# Fitting a minibinder to a Kocuria MoaD/ThiS protein

A phenylalanine sits in the C-terminal tail of the target, a MoaD/ThiS family protein from Kocuria, between a pair of prolines and the closing Ala-Gly-Gly. A 92-residue minibinder was modelled against this tail and the neighbouring strands and loops. Nothing here was made or measured; all structures and binding effects are predictions.

Target sequence: MTVHYFAAAKAARGVETEELDISDLGNGSPTTLADVLAHLGSAHTEGRASGKTLTEVFARCTFLVDGTSSRREDAVPSTGRLDIMPPFAGG

Starting binder: GDWRVQEIDGDVPVRIYDETVDGDIIRFKIEVNGKTYDVTVHFKDLRVLLNVTAEERAAGVRYHQVFTDSDGNRWFIVFDEKRRIVWVMRLN

This is the structural model for those sequences.
């Protein structure tokens, strides 16, 4: 699956996009968004934006799976797109 | 206005204007880099935006949709509980 990082998530990860093989993250069950986020947070532990780690940034993010806002317990497709977007507000 | 687009190489100013709501139909224009896109969204096609912060929820942030314009650009559009556009972001 392709992962896209925006704003503070991009700053915390240090890249805008990456390819991720999620086939093994579900441990025999369909891989969930939670499995993906746990993997990314454990693989990338350095603090960057405002002194926050990627895992800390995720706590307040919106996640789009193929353009649809998704919950952490939702299954994610191996060929899909994940967008990781920190909080937004008009102004 | 106060709205911004995030792109791969940085922020590009975006204007949202001519917003109308007629029953279940939401129309507006997006202008970026001198080009204008006409957007029509039906309320029934909006998705509930999950994982909003308490501040965003108090501000009435409620729905989202991804729109693909005539040039193939994908736009993340956020709506409040009154079906007003409160945020846009270019995904590609």
């Amino acid at each position: 699956m392709t992962v896209h990082y925006f704003a503070a998530a991009k700053a915390a990860r240090g890249v805008e996009t990456e390819e991720l093989d999620i086939s093994d993250l579900g441990n025999g069950s369909p891989t969930t968004l939670a499995d993906v986020l746990a993997h990314l947070g454990s693989a990338h532990t350095e603090g960057r934006a405002s002194g926050k780690t990627l895992t800390e940034v995720f706590a307040r993010c919106t996640f789009l799976v193929d353009g649809t806002s998704s919950r952490r317990e939702d299954a994610v497709p191996s060929t899909g797109r994940l967008d990781i977007m920190p909080p937004f507000a008009g102004g | 206005g106060d709205w911004r687009v995030q792109e791969i190489d940085g922020d590009v100013p975006v204007r949202i204007y001519d917003e109308t709501v007629d029953g279940d139909i939401i129309r507006f224009k997006i202008e970026v880099n001198g080009k204008t896109y006409d957007v029509t969204v039906h309320f029934k096609d909006l998705r509930v935006l999950l994982n909003v912060t308490a501040e965003e929820r108090a501000a009435g942030v409620r729905y989202h949709q991804v729109f693909t314009d005539s040039d193939g650009n994908r736009w993340f559009i956020v709506f409040d509980e009154k079906r007003r556009i409160v945020w846009v972001m270019r995904l590609n």

Each variant mutated the running best, initially the starting binder, and was compared with it.

## 1. E7D/R74Q/F76L

Binder E7 grazed target K10, R74 lay near the like-charged target R81, and F76, on a strand, packed against target L64, M85 and F88. Predicted binding was essentially unchanged, and the mutations were not kept. D7 made no steady contact, Q74 brushed R81, and L76 held L64 and M85 but lost F88. A smaller hydrophobe seemed tolerable, although reduced charge repulsion may have masked a cost.

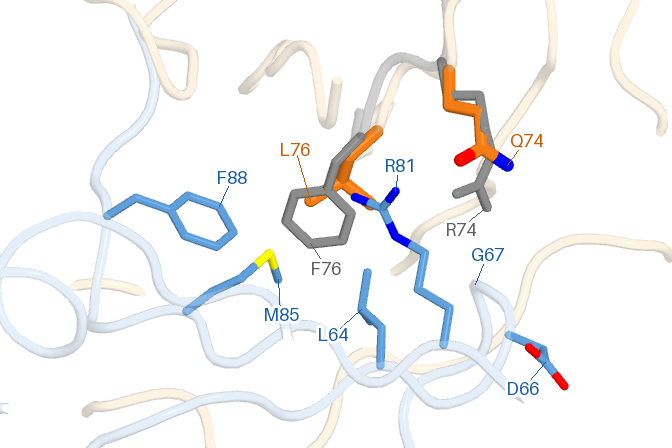
F76L and R74Q near target L64, R81, M85 and F88, with old side chains gray, new ones orange and target residues blue. Each close-up shows one of several predicted models, with close polar atoms joined by dashes; the description keeps to bonds found in a majority of the models.

## 2. N51A/W87R

The binder's loop residue N51 hydrogen-bonded to the backbone of target S70, while W87 packed against target F88. The variant was a poorer predicted binder and was dropped. It had no reliable pose. Alanine cannot make a side-chain hydrogen bond, and arginine puts charge where aromatic rings met; either could have been responsible.

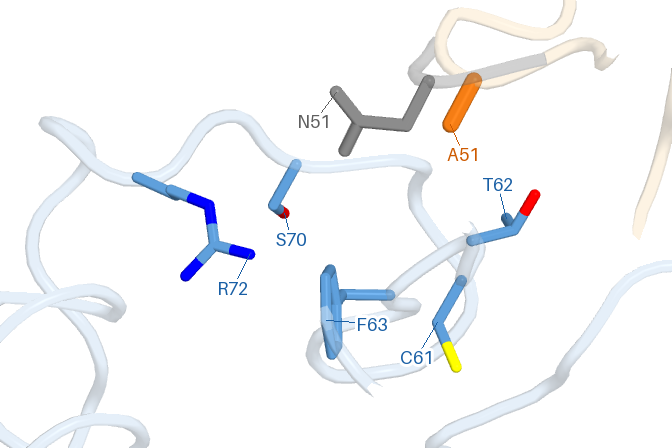
N51A near target F63, S70 and R72.

## 3. V66M/F76Y

On adjacent binder strands, V66 rested against target G67 and F76 covered target L64, M85 and F88. The modelled interface deteriorated sharply, so neither mutation survived. No placement was convincing. Methionine may have crowded the glycine, or the tyrosine hydroxyl may have lacked a partner on that nonpolar surface.

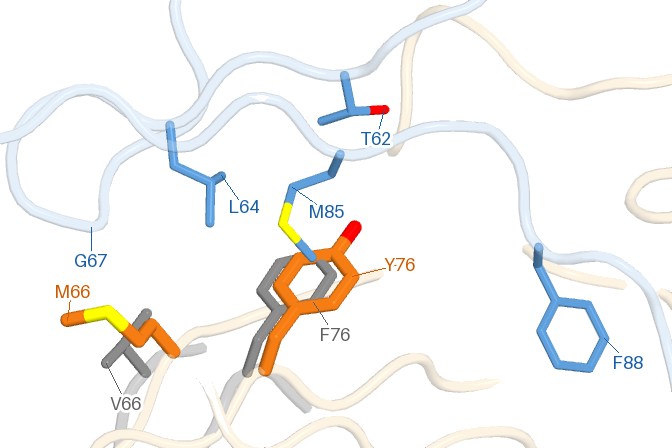
F76Y and V66M near target L64, G67, M85 and F88.

## 4. L49F/L50W/L91K

These mutations replaced binder loop leucines: L49 touched target F88, L50 lay along target S69, S70 and R71, and L91 packed on target F6 and M85. Predicted binding was greatly reduced, and the variant was discarded. Without a trustworthy pose, I can only suspect excess bulk at 49 or 50, or lysine's charge against a hydrophobic patch.

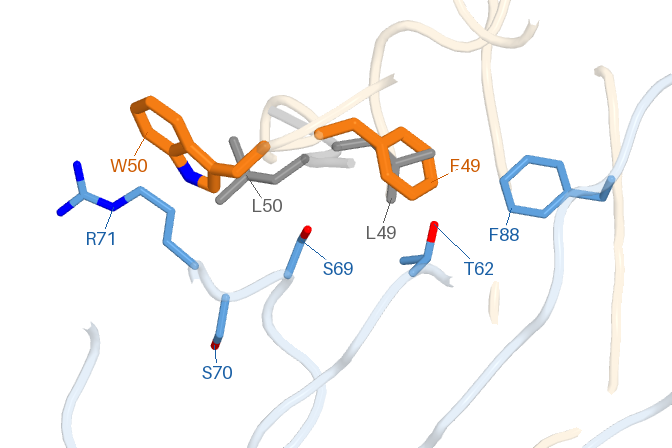
L50W and L49F, laid onto the earlier pose, near target S69, S70, R71 and F88.

## 5. E56A/L91M

Binder E56, in the helix, packed on target P87 and F88 and hydrogen-bonded to the F88 backbone. L91 touched target F6 and M85, with a backbone bond to target R81. Predicted binding hardly moved, and the starting design stayed. A56 retained only the F88 packing, while M91 exchanged M85 for target D83. The hydrogen bond from 56 was apparently dispensable, unless methionine compensated.

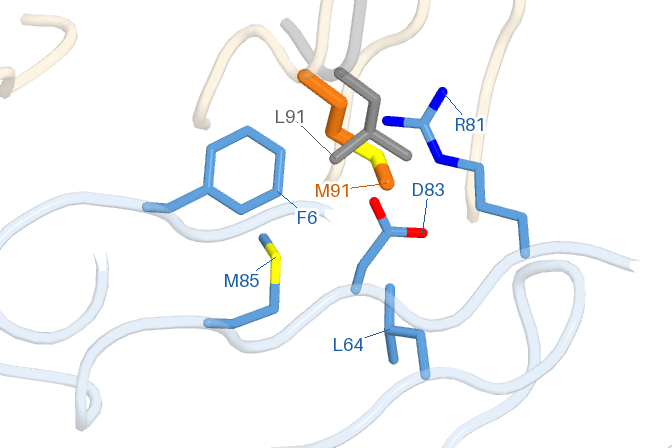
L91M near target F6, R81, D83 and M85.

## 6. L50F

Binder L50 packed along the target's S69–R71 loop and made a backbone hydrogen bond to S69. The variant was a better predicted binder and became the running best. F50 had the same partners, so the contacts alone did not explain the gain. A flat ring may simply have covered this loop more closely.

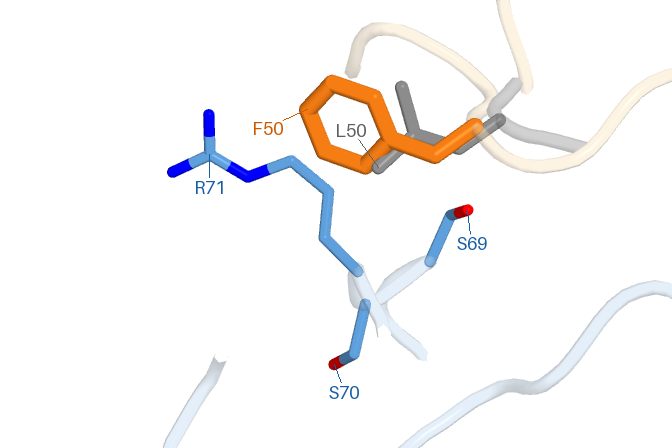
L50F against target S69, S70 and R71.

## 7. D9Q/L91E

Binder D9 formed a salt bridge with target K10, and L91 now packed on target F6 while bonding to the R81 backbone region through its own main chain. The pair was predicted to weaken binding severely and was rejected. The pose was uncertain. Glutamate beside F6 and the acidic target D83 seemed a likely culprit, though losing D9's charge could have contributed.

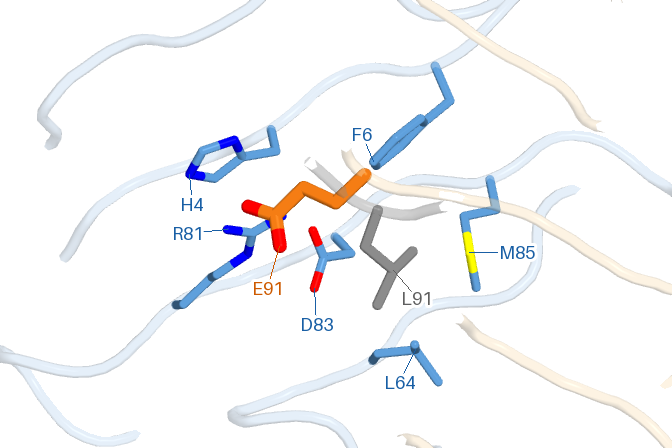
L91E, laid onto the earlier pose, near target F6, R81, D83 and M85.

## 8. L49T/F50N/H64Q

Binder L49 touched target F88, and F50 covered target S69–R71. H64, on a strand, packed on target T68 and S69 and hydrogen-bonded to the backbone at G67 and S69. This was a far poorer predicted binder, and it was set aside. No dependable pose emerged. Small or flexible polar groups had replaced a leucine and both rings, probably removing too much packing at once.

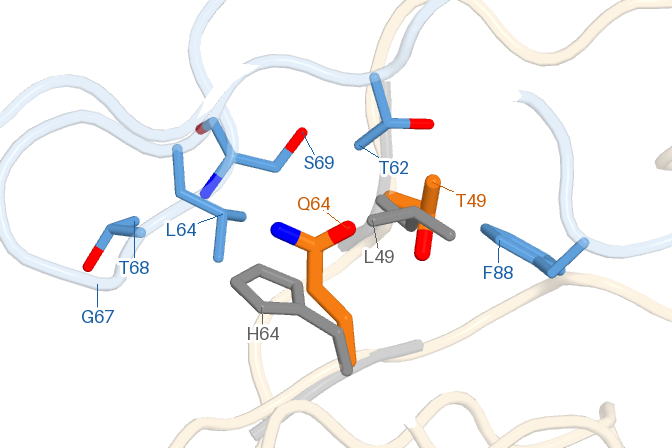
H64Q and L49T, laid onto the earlier pose, near target T62, T68, S69 and F88.

## 9. E55D/E56F

In the binder's helix, E55 paired with target R60, while E56 packed on target P87 and F88 and bonded to the F88 backbone. The modelled interface deteriorated, leaving the running best in place. The shorter D55 lost R60, and F56 kept the packing without the hydrogen bond. Binder T53 also left P87, and F76 left F88, suggesting that the target's tail was less well seated.

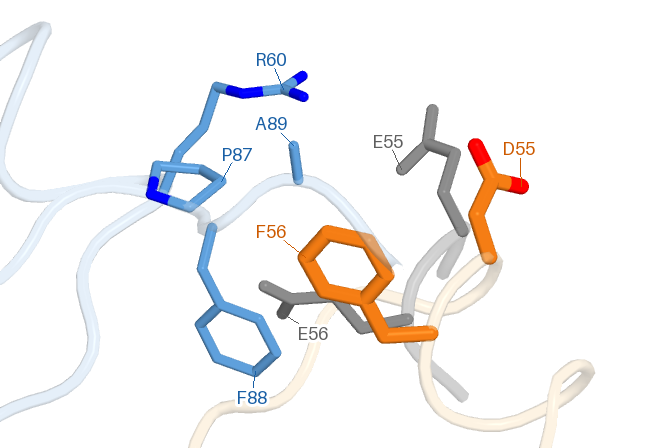
E56F and E55D near target R60, P87 and F88.

## 10. L49E/H64S/V78A

Binder L49 and V78 both touched target F88, and H64 lay against target T68 and S69. Predicted binding fell steeply, and nothing was carried forward. The model could not place this binder with confidence. Added charge and lost bulk around F88 were plausible causes, as was removing the ring at 64.

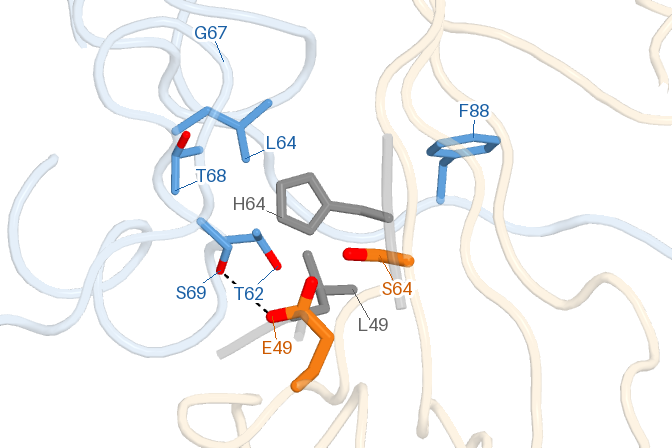
H64S and L49E near target T62, T68, S69 and F88.

## 11. E55W/W87L

Binder E55 supplied the salt bridge to target R60, and W87 packed on target F88. These mutations were predicted to weaken binding and were not retained. W55 found no steady partner. L87 still touched F88, and binder M89 joined it, but binder E56 and V78 lost their hold on it. Rearrangement around F88 may have mattered as much as the missing salt bridge.

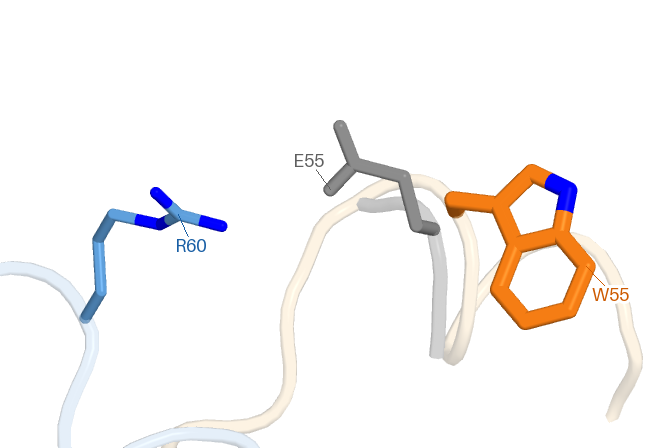
E55W near target R60.

## 12. H64Y/L91F

Binder H64 packed on target T68 and S69 and bonded to the backbone at G67 and S69; L91 touched target F6 and made a backbone bond to R81. The modelled interface improved, making this the running best. Y64 kept the packing and the S69 bond. F91 lost the R81 bond but spread across target F6, L64, D83 and M85. That broader coverage was an appealing explanation, although neither mutation was tried alone.

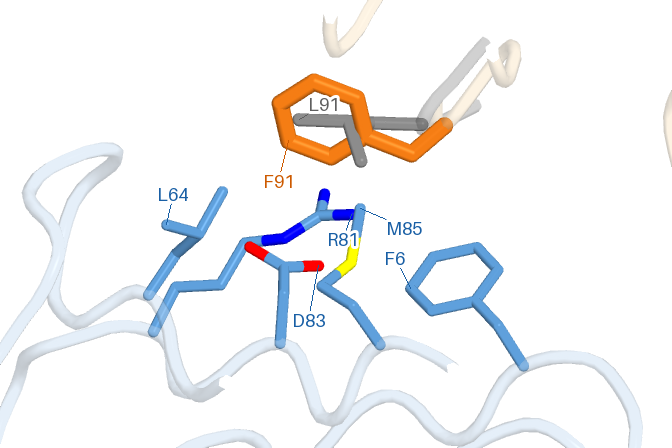
L91F among target F6, L64, D83 and M85.

## 13. M89V

From a binder strand, M89 reached target F6, M85 and P86. Predicted binding was sharply reduced, so methionine stayed. V89 touched M85 and target F88 but missed F6 and P86, while binder L49 and N51 lost target T62 and F63. The short, branched valine probably could not span the same surface.

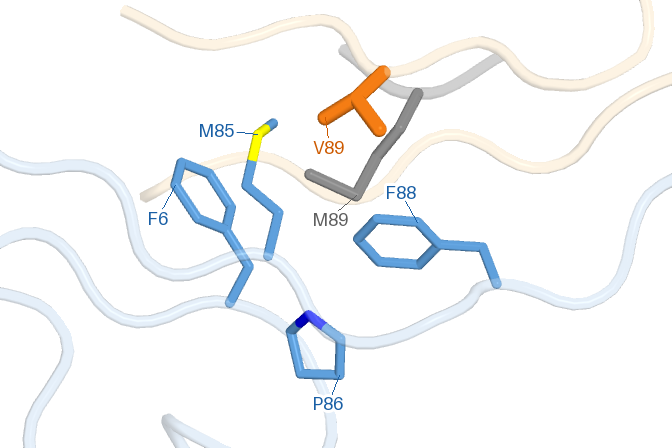
M89V near target F6, M85, P86 and F88.

## 14. W3L

W3, in a loop near the binder's N-terminus, packed against the target's terminal G91. The result was a poorer predicted binder, which was not kept. L3 made no steady contact. Binder V52 gained target F88 as V61 lost it, and binder E55 parted from target R60. The large indole may have helped position the tail.

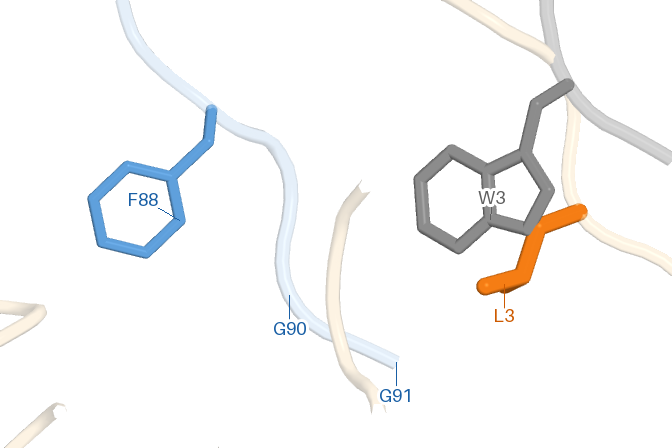
W3L near target F88, G90 and G91.

## 15. E56Q/A59K/D80S

Binder E56 packed on target P87 and F88 and bonded to the F88 backbone; neither the helical A59 nor the strand residue D80 had a steady target contact. Together the mutations were predicted to strengthen binding, and all entered the running best.

Q56 kept both interactions with F88, K59 grazed target G90, and S80 remained out of contact. Binder Y64 gained target L64, W87 gained target P86, and F91 made the backbone bond to target R81. The E55 salt bridge to target R60 disappeared, so it was evidently not essential. Less negative charge near the tail's carboxylate may have helped, but no mutation could be credited individually.

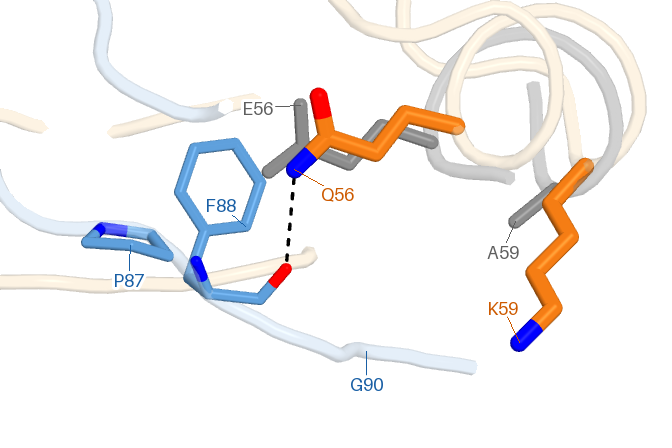
E56Q and A59K near target P87, F88 and G90.

## 16. M89V

In the updated binder, M89 still packed on target F6, M85 and P86. Predicted binding was reduced, and valine was again rejected. This time V89 touched F6 and target F88 but lost M85 and P86, and binder Q56 lost its bond to the F88 backbone. In both backgrounds valine gave up P86 and part of the F6/M85 patch, suggesting that reach mattered.

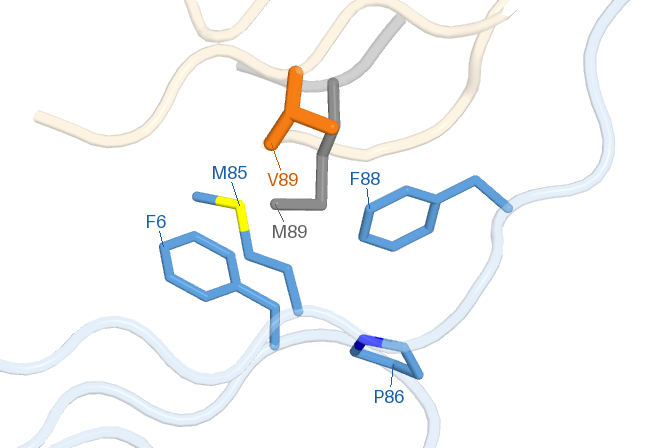
M89V near target F6, M85, P86 and F88.

## 17. I8R/D9E

In a binder loop, I8 had no steady target contact and D9 lay near the like-charged target E16. Predicted binding was about the same, and the running best stood. Neither R8 nor E9 engaged the target steadily, consistent with peripheral positions.

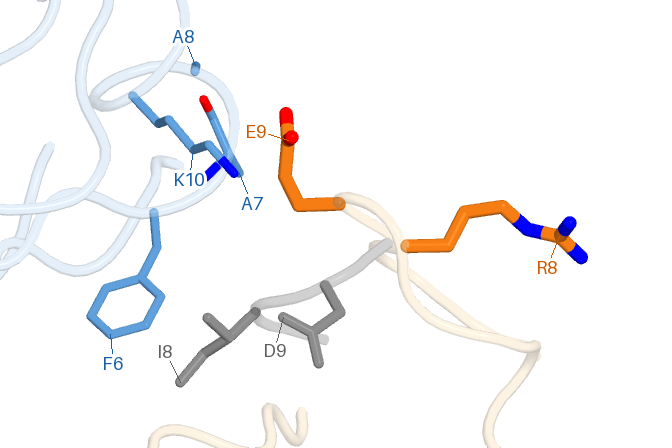
I8R and D9E near target F6, A7, A8 and K10, with the old binder laid onto the new pose.

## What the target asks of a binder

The best design was variant 15, carrying L50F/E56Q/A59K/H64Y/D80S/L91F. It was a far better predicted binder than the start, with a confidently modelled interface.

Final binder: GDWRVQEIDGDVPVRIYDETVDGDIIRFKIEVNGKTYDVTVHFKDLRVLFNVTAEQRAKGVRYYQVFTDSDGNRWFIVFSEKRRIVWVMRFN

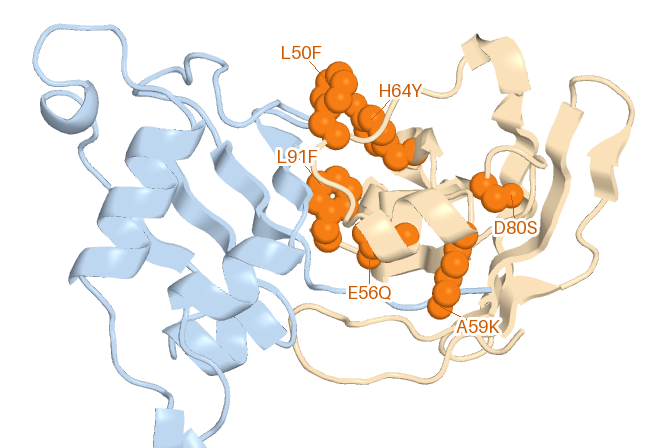
The final complex, with the target pale blue, the binder pale orange and side chains that differ from the start as orange spheres.

The predictions favored nonpolar coverage of target F6, L64 and M85, shared among binder F76, M89 and F91, with a long, flexible side chain at 89. Around target F88 they favored hydrophobic neighbours, namely binder V61, V78, V86 and W87, with Q56 bonding to the target backbone. Along target T68–R71 they favored the binder's F50 and Y64 rings, supported by hydrogen bonds from F50, N51 and Y64. Tryptophan at binder position 3 was also preferred to leucine.

The clearest things to avoid were valine at 89 and leucine at 3, each tried alone. Charge at 49, 87 or 91 and smaller polar residues at 50 or 64 also accompanied poorer predicted binding, but only alongside other mutations. Salt bridges at the rim appeared to matter less than close packing and hydrogen bonds to the target's backbone.